# Mutating a nanobody against an IS66 transposase

Our target was the IS66 transposase from Eubacteriales: MDEKFTSFLNDIPVSLHGFVLELDESLIKKGCKREIKTAKSGFVTSYLSAKTGKTLLNYVFRKTGVKMRIYAANVASYDVLLNEFPDKMKKEIVKAGECKKLTGGNCSPTCPAGYTFTMDGVEYKKCRSTAFFHDLNEESSHYIWKLIEAEVLA

The starting nanobody, numbered sequentially along its chain, was: ELQLVESGGGLVQAGGSLTVSCAASGDTFSDYAIGWSRQAPGKERELVAEIFVLGPIFYADTVKGRFTISRDNAKNTLYLQMNSLKPEDTAMYYCAALRTDPDRGVVYHWGQGTQVTVSG

Predicted complex (target, then binder):
Amino acid sequence: MDEKFTSFLNDIPVSLHGFVLELDESLIKKGCKREIKTAKSGFVTSYLSAKTGKTLLNYVFRKTGVKMRIYAANVASYDVLLNEFPDKMKKEIVKAGECKKLTGGNCSPTCPAGYTFTMDGVEYKKCRSTAFFHDLNEESSHYIWKLIEAEVLA
Amino acid sequence: ELQLVESGGGLVQAGGSLTVSCAASGDTFSDYAIGWSRQAPGKERELVAEIFVLGPIFYADTVKGRFTISRDNAKNTLYLQMNSLKPEDTAMYYCAALRTDPDRGVVYHWGQGTQVTVSG
Repeated sequence: MDEKFTSFLNDIPVSLHGFVLELDESLIKKGCKREIKTAKSGFVTSYLSAKTGKTLLNYVFRKTGVKMRIYAANVASYDVLLNEFPDKMKKEIVKAGECKKLTGGNCSPTCPAGYTFTMDGVEYKKCRSTAFFHDLNEESSHYIWKLIEAEVLA
Repeated sequence: ELQLVESGGGLVQAGGSLTVSCAASGDTFSDYAIGWSRQAPGKERELVAEIFVLGPIFYADTVKGRFTISRDNAKNTLYLQMNSLKPEDTAMYYCAALRTDPDRGVVYHWGQGTQVTVSG
């Protein structure tokens, strides 16, 4: 096992090791590339899409625990999945910042546009980096996996 | 179109066991991530267990070690073996299947549910 990956895993609560190891195995089998970087708040472990070479998801450490960011490029098609998310995850999506490019504001000239999607009958235009940035725990892991699987199998 | 029909619910004493089943028809069963969710009166629906297309099996913390999910692709049937049942397991149990469709995005199919009631 890669020494950096072992160090990253040691910072993950033991109860989530099964999720992390199974996701790693599944994504690697699908040809995704893993990258591990050190940031101010801890490791950033990223998986790059086999199809596009762009980041599909990452694990990020915060004061409140480990979070996952999912770059759900096809989320415009996922309204039925989003409707089934637990309330806590829906609240995380609603609290995310709006995408300024999609709502007529200004953003950095190099900022890619965020996402337009529907959840519970409401249309959202959310920032690419914060729209799907969720606390990772037992409950959320099931829905995070569903979201990742939709992106991988699309 | 995939059709899902649950069966096997009923009344059981606390500490007892029960198996619920979900029969699938009308599409290729093995193409779906498939699992069980439950909803108690006045509560939100919660995911209980799921077998994903990519291979892993997930269990909610509240059922780990007590419940076992399995699928029999030859019989197009999903099972949930529930052991050491508690009154808080009382709920309507739904079979659900999920597929990513290139034209429709994520498509869910839900059964009508089967009632499980655990008495003390």

Nothing was measured in a lab; structures and outcomes alike were computed.

## L98T, T100F and V106L

We begin in the binder's CDR3, where L98 grazed target L81 and K146, T100 met target L153 and A154, and V106 lay against target Y78 and L81. Predicted affinity for this variant went up, making it the current lead.

Binder F100 reached target N74 and Y78, L106 added target A150, and T98 made little contact. The larger side chains may have buried more nonpolar surface, though no mutation was isolated.

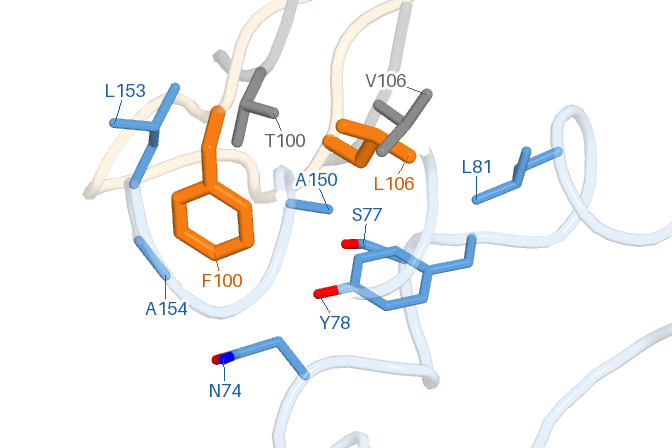
V106L and T100F, old side chains gray and new orange, with target residues including Y78, L81 and A150 in blue. Only one of the repeated predictions is pictured each time, with dashes for its possible hydrogen bonds; the text goes by what most predictions agree on, which may be fewer bonds.

## F52N and Y108F

In CDR2, F52 touched target H142, W145, K146 and E149; in CDR3, Y108 hydrogen-bonded to target E84. With both mutated, the binder was predicted to bind far more weakly than the current lead.

No reliable binding pose emerged. Losing either the ring at 52 or the hydroxyl at 108 could have contributed.

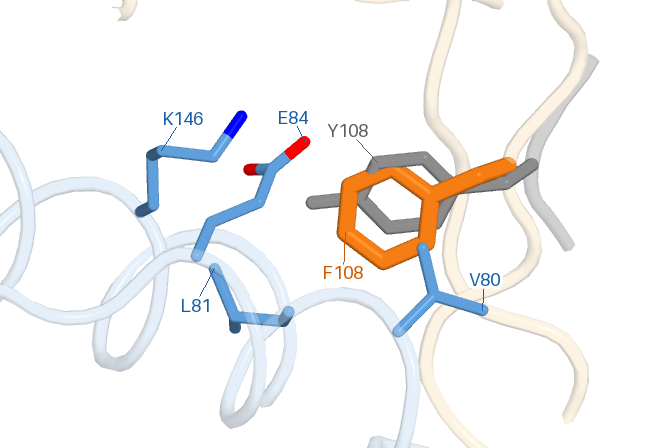
Y108F, overlaid on the earlier pose, with target V80, L81, E84 and K146.

## E50R, F58Y and Y108F

Y108F now accompanied mutations in CDR2, where E50 formed a salt bridge with target K146 and F58 rested against target S141, H142 and W145. Due to these mutations, the modelled interaction was severely undermined.

The binder could not be placed confidently. Arginine facing lysine plausibly turned attraction into repulsion, although the other mutations may have shared the blame.

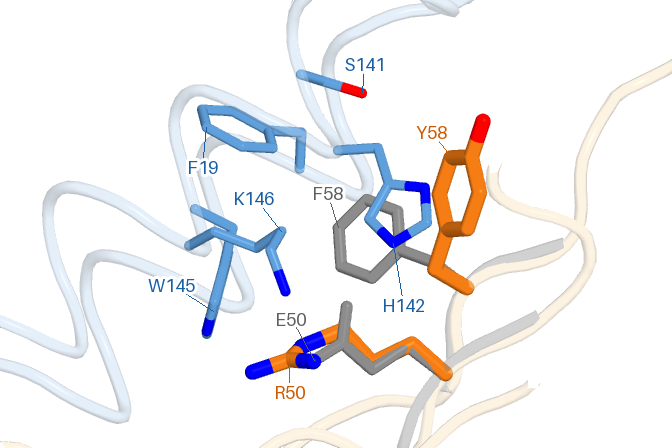
F58Y and E50R, overlaid on the earlier pose, with target H142, W145 and K146.

## F52L

Here leucine alone replaced the binder ring that touched target H142, W145, K146 and E149. With F52L, the predicted hold on the target tightened greatly, and this became the current lead.

Binder L52 kept only target W145 and K146, while neighbouring V53 gained contact with target E149. A smaller, still hydrophobic side chain perhaps let CDR2 settle better against the helix.

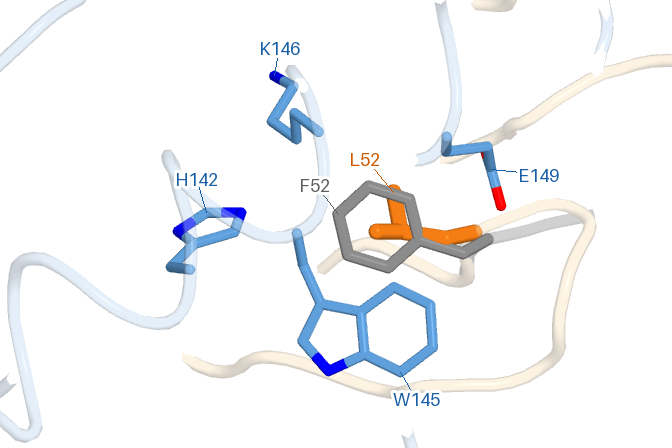
F52L with target H142, W145, K146 and E149.

## E50P, L52K and V53A

Binder E50 paired with target K146, L52 sat on target W145 and K146, and V53 touched target E149 and L153. For this variant, computed affinity declined steeply.

Its pose was uncertain. Removing an acid and adding a lysine beside target K146 probably spoiled the charge match, and proline may have distorted the backbone.

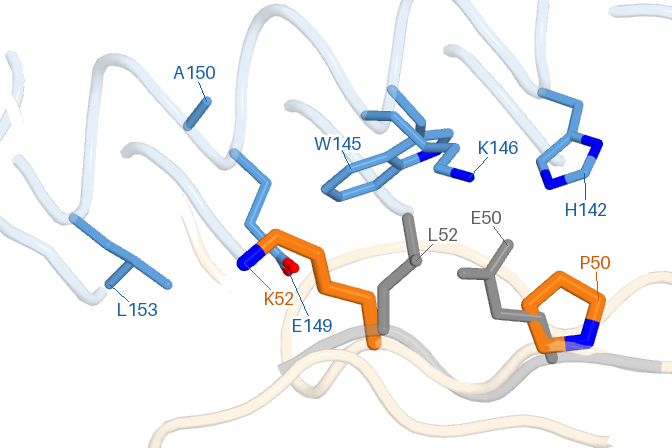
L52K and E50P, overlaid on the earlier pose, with target H142, W145 and K146.

## E50S and L52M

Besides its salt bridge, binder E50 hydrogen-bonded to target H142, close to where L52 met the helix. The E50S and L52M variant was one to drop, predicted to bind far worse.

No dependable complex resulted. Serine, short and neutral, presumably could not replace glutamate, though methionine's part remained unknown.

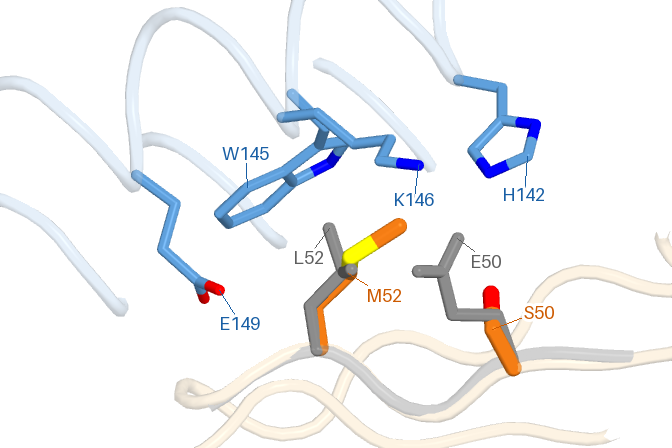
L52M and E50S, overlaid on the earlier pose, with target H142, W145 and K146.

## P56E and F58Y

Further along CDR2, P56 touched target E22 and W145, and F58 touched target H142 and W145. Predicted affinity for this variant went down sharply.

Without a trustworthy pose, the cause was conjectural: the new glutamate may have repelled target E22, or the added hydroxyl fitted poorly.

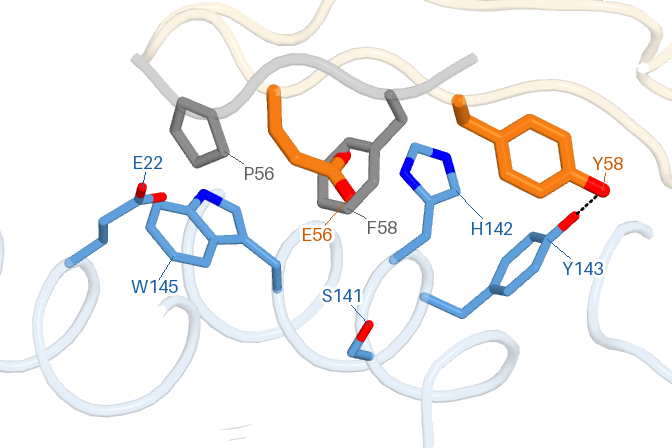
F58Y and P56E with target E22, H142 and W145.

## L52Y, P56G and F58L

Binder L52, P56 and F58 all leaned on target W145. On evaluation, this variant was expected to bind much more weakly than the current lead.

Its placement was unresolved. The mutations likely reshaped the nonpolar surface around the tryptophan, with glycine also making the loop floppier.

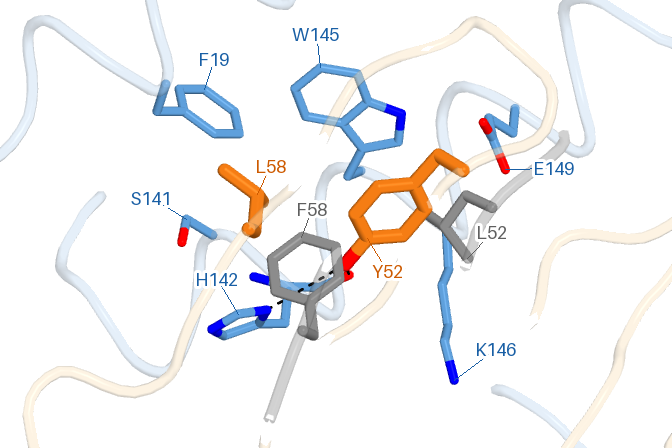
L52Y and F58L with target H142, W145 and K146.

## T98F and D101N

Back in CDR3, neither T98 nor D101 had steady contact with the target. Due to T98F and D101N, the predicted interaction was reinforced, and both were carried forward in the current lead.

Binder F98 now lay against target K146, while N101 still made no lasting contact. The ring may have covered the lysine's hydrocarbon stem, but removing a negative charge could also have helped.

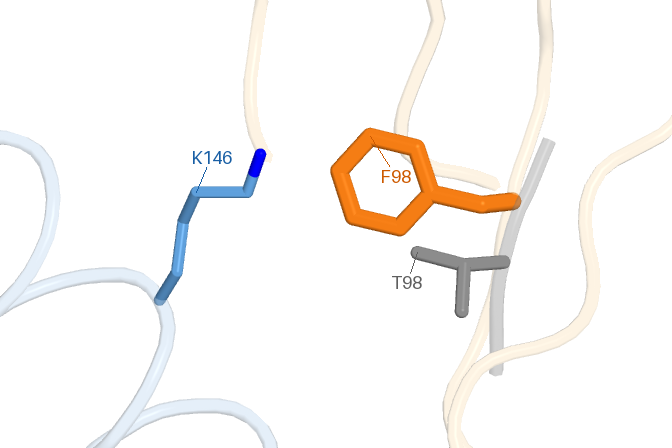
T98F with target K146.

## L54Y and F98E

Binder L54 nestled against target S26, W145 and E149, and F98 against target K146. With L54Y and F98E, the modelled hold loosened drastically.

No convincing pose remained. Tyrosine may have been too bulky, or glutamate too costly to bury, even near a lysine.

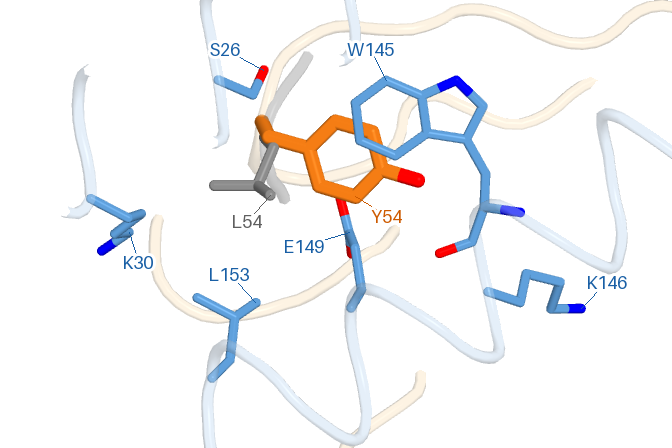
L54Y, overlaid on the earlier pose, with target S26, K30, W145 and E149.

## L106T

In CDR3, L106 contacted target V80 and L81. For the L106T variant, predicted affinity declined dramatically.

This mutation alone left the pose in doubt. Threonine, shorter and more polar, probably could not cover that hydrophobic patch.

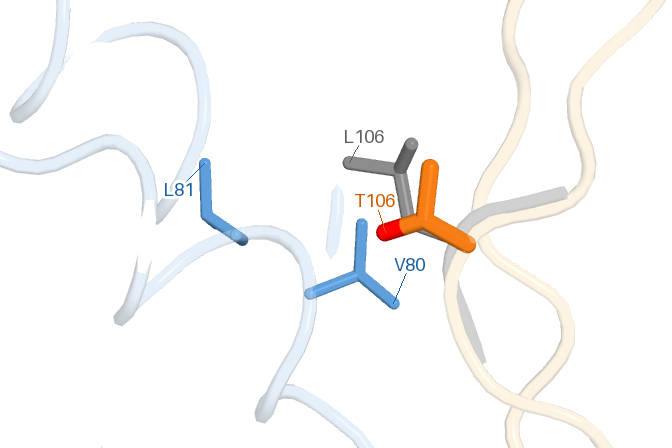
L106T, overlaid on the earlier pose, with target V80 and L81.

## A33G

In CDR1, A33 had no consistent target contact. The A33G variant brought no predicted gain or loss to speak of, and was not kept.

Glycine also stayed clear of the target, which may explain the tolerance, although binder F100 traded target S77 and Y78 for K146 and E149.

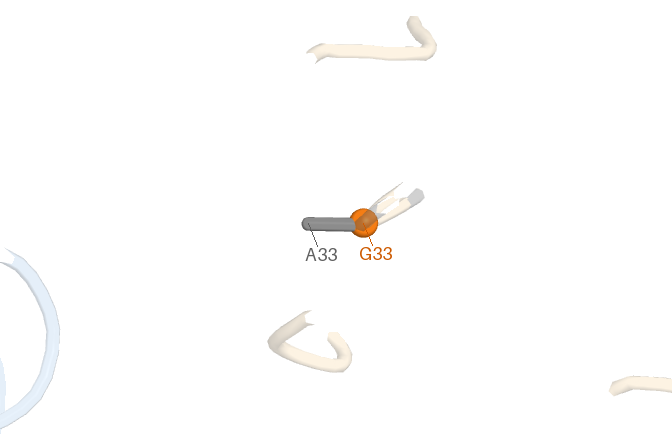
A33G, with no target residue near enough to draw.

## P56L and F58L

Binder P56 and F58 shared target W145, with F58 also reaching target S141 and H142. Predicted affinity for the double leucine variant went far down.

The complex could not be modelled confidently. Hydrophobicity alone seemed insufficient here; proline's rigidity, phenylalanine's flat face, or both probably mattered.

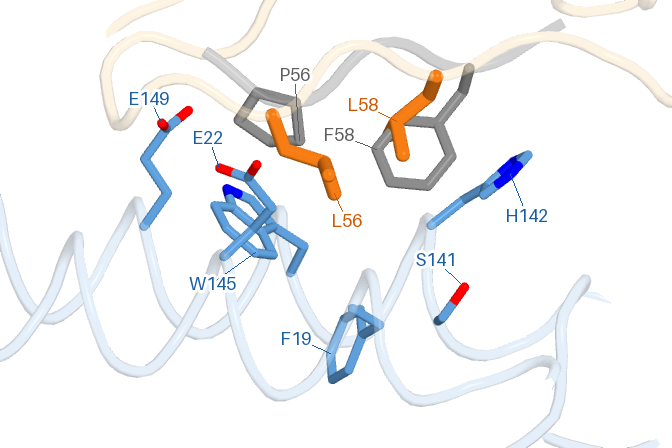
P56L and F58L with target E22, S141, H142 and W145.

## F98L

This mutation restored the starting leucine where binder F98 touched target K146. The variant was predicted to bind about as strongly as the current lead, which stayed.

L98 only brushed the lysine, but binder E50 gained packing against it, perhaps compensating. The ring at 98 therefore appeared dispensable.

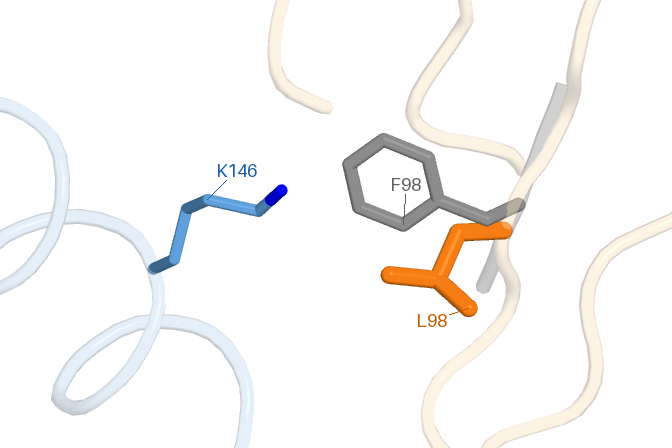
F98L with target K146.

## A33G, D103R and V107I

None of the binder's A33, D103 or V107 steadily touched the target. These mutations left the computed interaction essentially undisturbed, and were not retained.

Binder R103 merely skimmed target S77, and the other two stayed away, probably too peripheral to matter much.

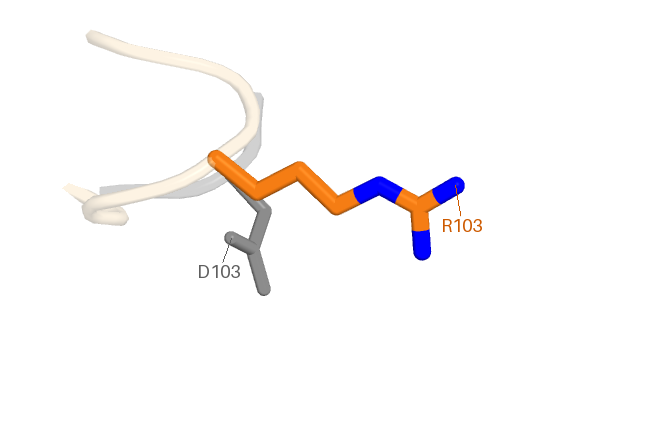
D103R, with no target residue near enough to draw.

## F58Y

This time F58Y came alone, adding a hydroxyl to the binder ring that met target S141, H142 and W145. With it, the predicted hold loosened.

Of those partners, Y58 kept only H142. Accommodating the polar group may have pulled the ring off the tryptophan.

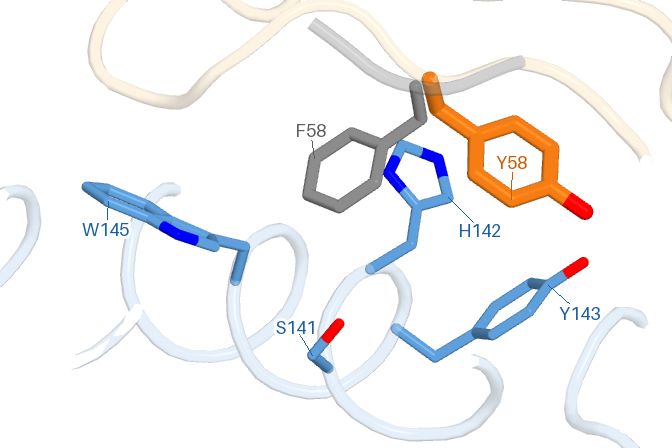
F58Y with target S141, H142, Y143 and W145.

## V53A, F58L and Y108H

Binder V53 touched target L153, F58 covered target H142 and W145, and Y108 met target V80 and E84. For this variant, expected affinity declined heavily.

No credible pose was found. Every replacement was smaller, so lost packing was a plausible cause, though the effects could not be separated.

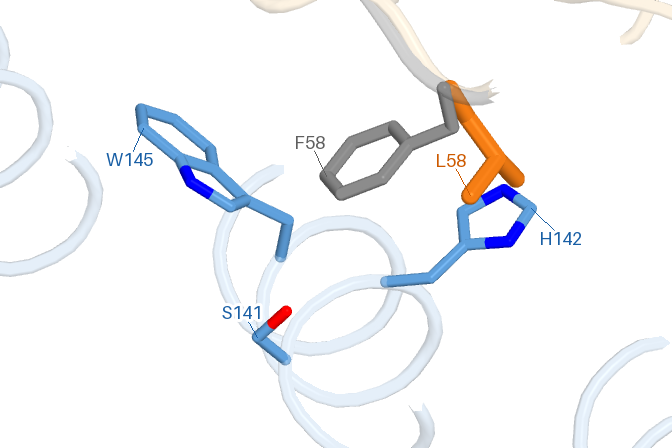
F58L, overlaid on the earlier pose, with target S141, H142 and W145.

## F52L, L98F, T100F, D101N and V106L together

These net mutations made up the best design, predicted to bind far better than the start, with a confidently modelled interface: ELQLVESGGGLVQAGGSLTVSCAASGDTFSDYAIGWSRQAPGKERELVAEILVLGPIFYADTVKGRFTISRDNAKNTLYLQMNSLKPEDTAMYYCAAFRFNPDRGLVYHWGQGTQVTVSG

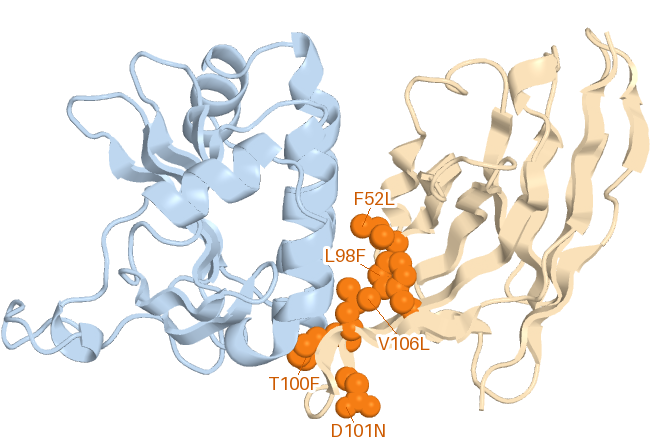
The whole final complex, target pale blue and binder pale orange, with side chains that differ from the start as orange spheres.

So what did this target want? In CDR2, the predictions favored glutamate at 50, paired with target K146, and a closely fitted nonpolar surface around target W145, built from L52, L54, P56 and F58. The backbones of binder V53 and L54 also hydrogen-bonded to target E149. Single mutations supported leucine over phenylalanine at 52 and phenylalanine over tyrosine at 58; the other preferences rested on combined mutations.

In CDR3, they favored hydrophobic cover for target Y78, V80 and L81, most clearly from leucine at 106, alongside F100 and Y108, which also hydrogen-bonded to target E84. Binder position 98 accepted phenylalanine or leucine, and 33, 103 and 107 tolerated the mutations tried.

The predictions argued against a small polar residue at binder position 106 and a hydroxyl at 58, and, less directly, against losing the acid at 50 or putting charged or polar side chains around target W145.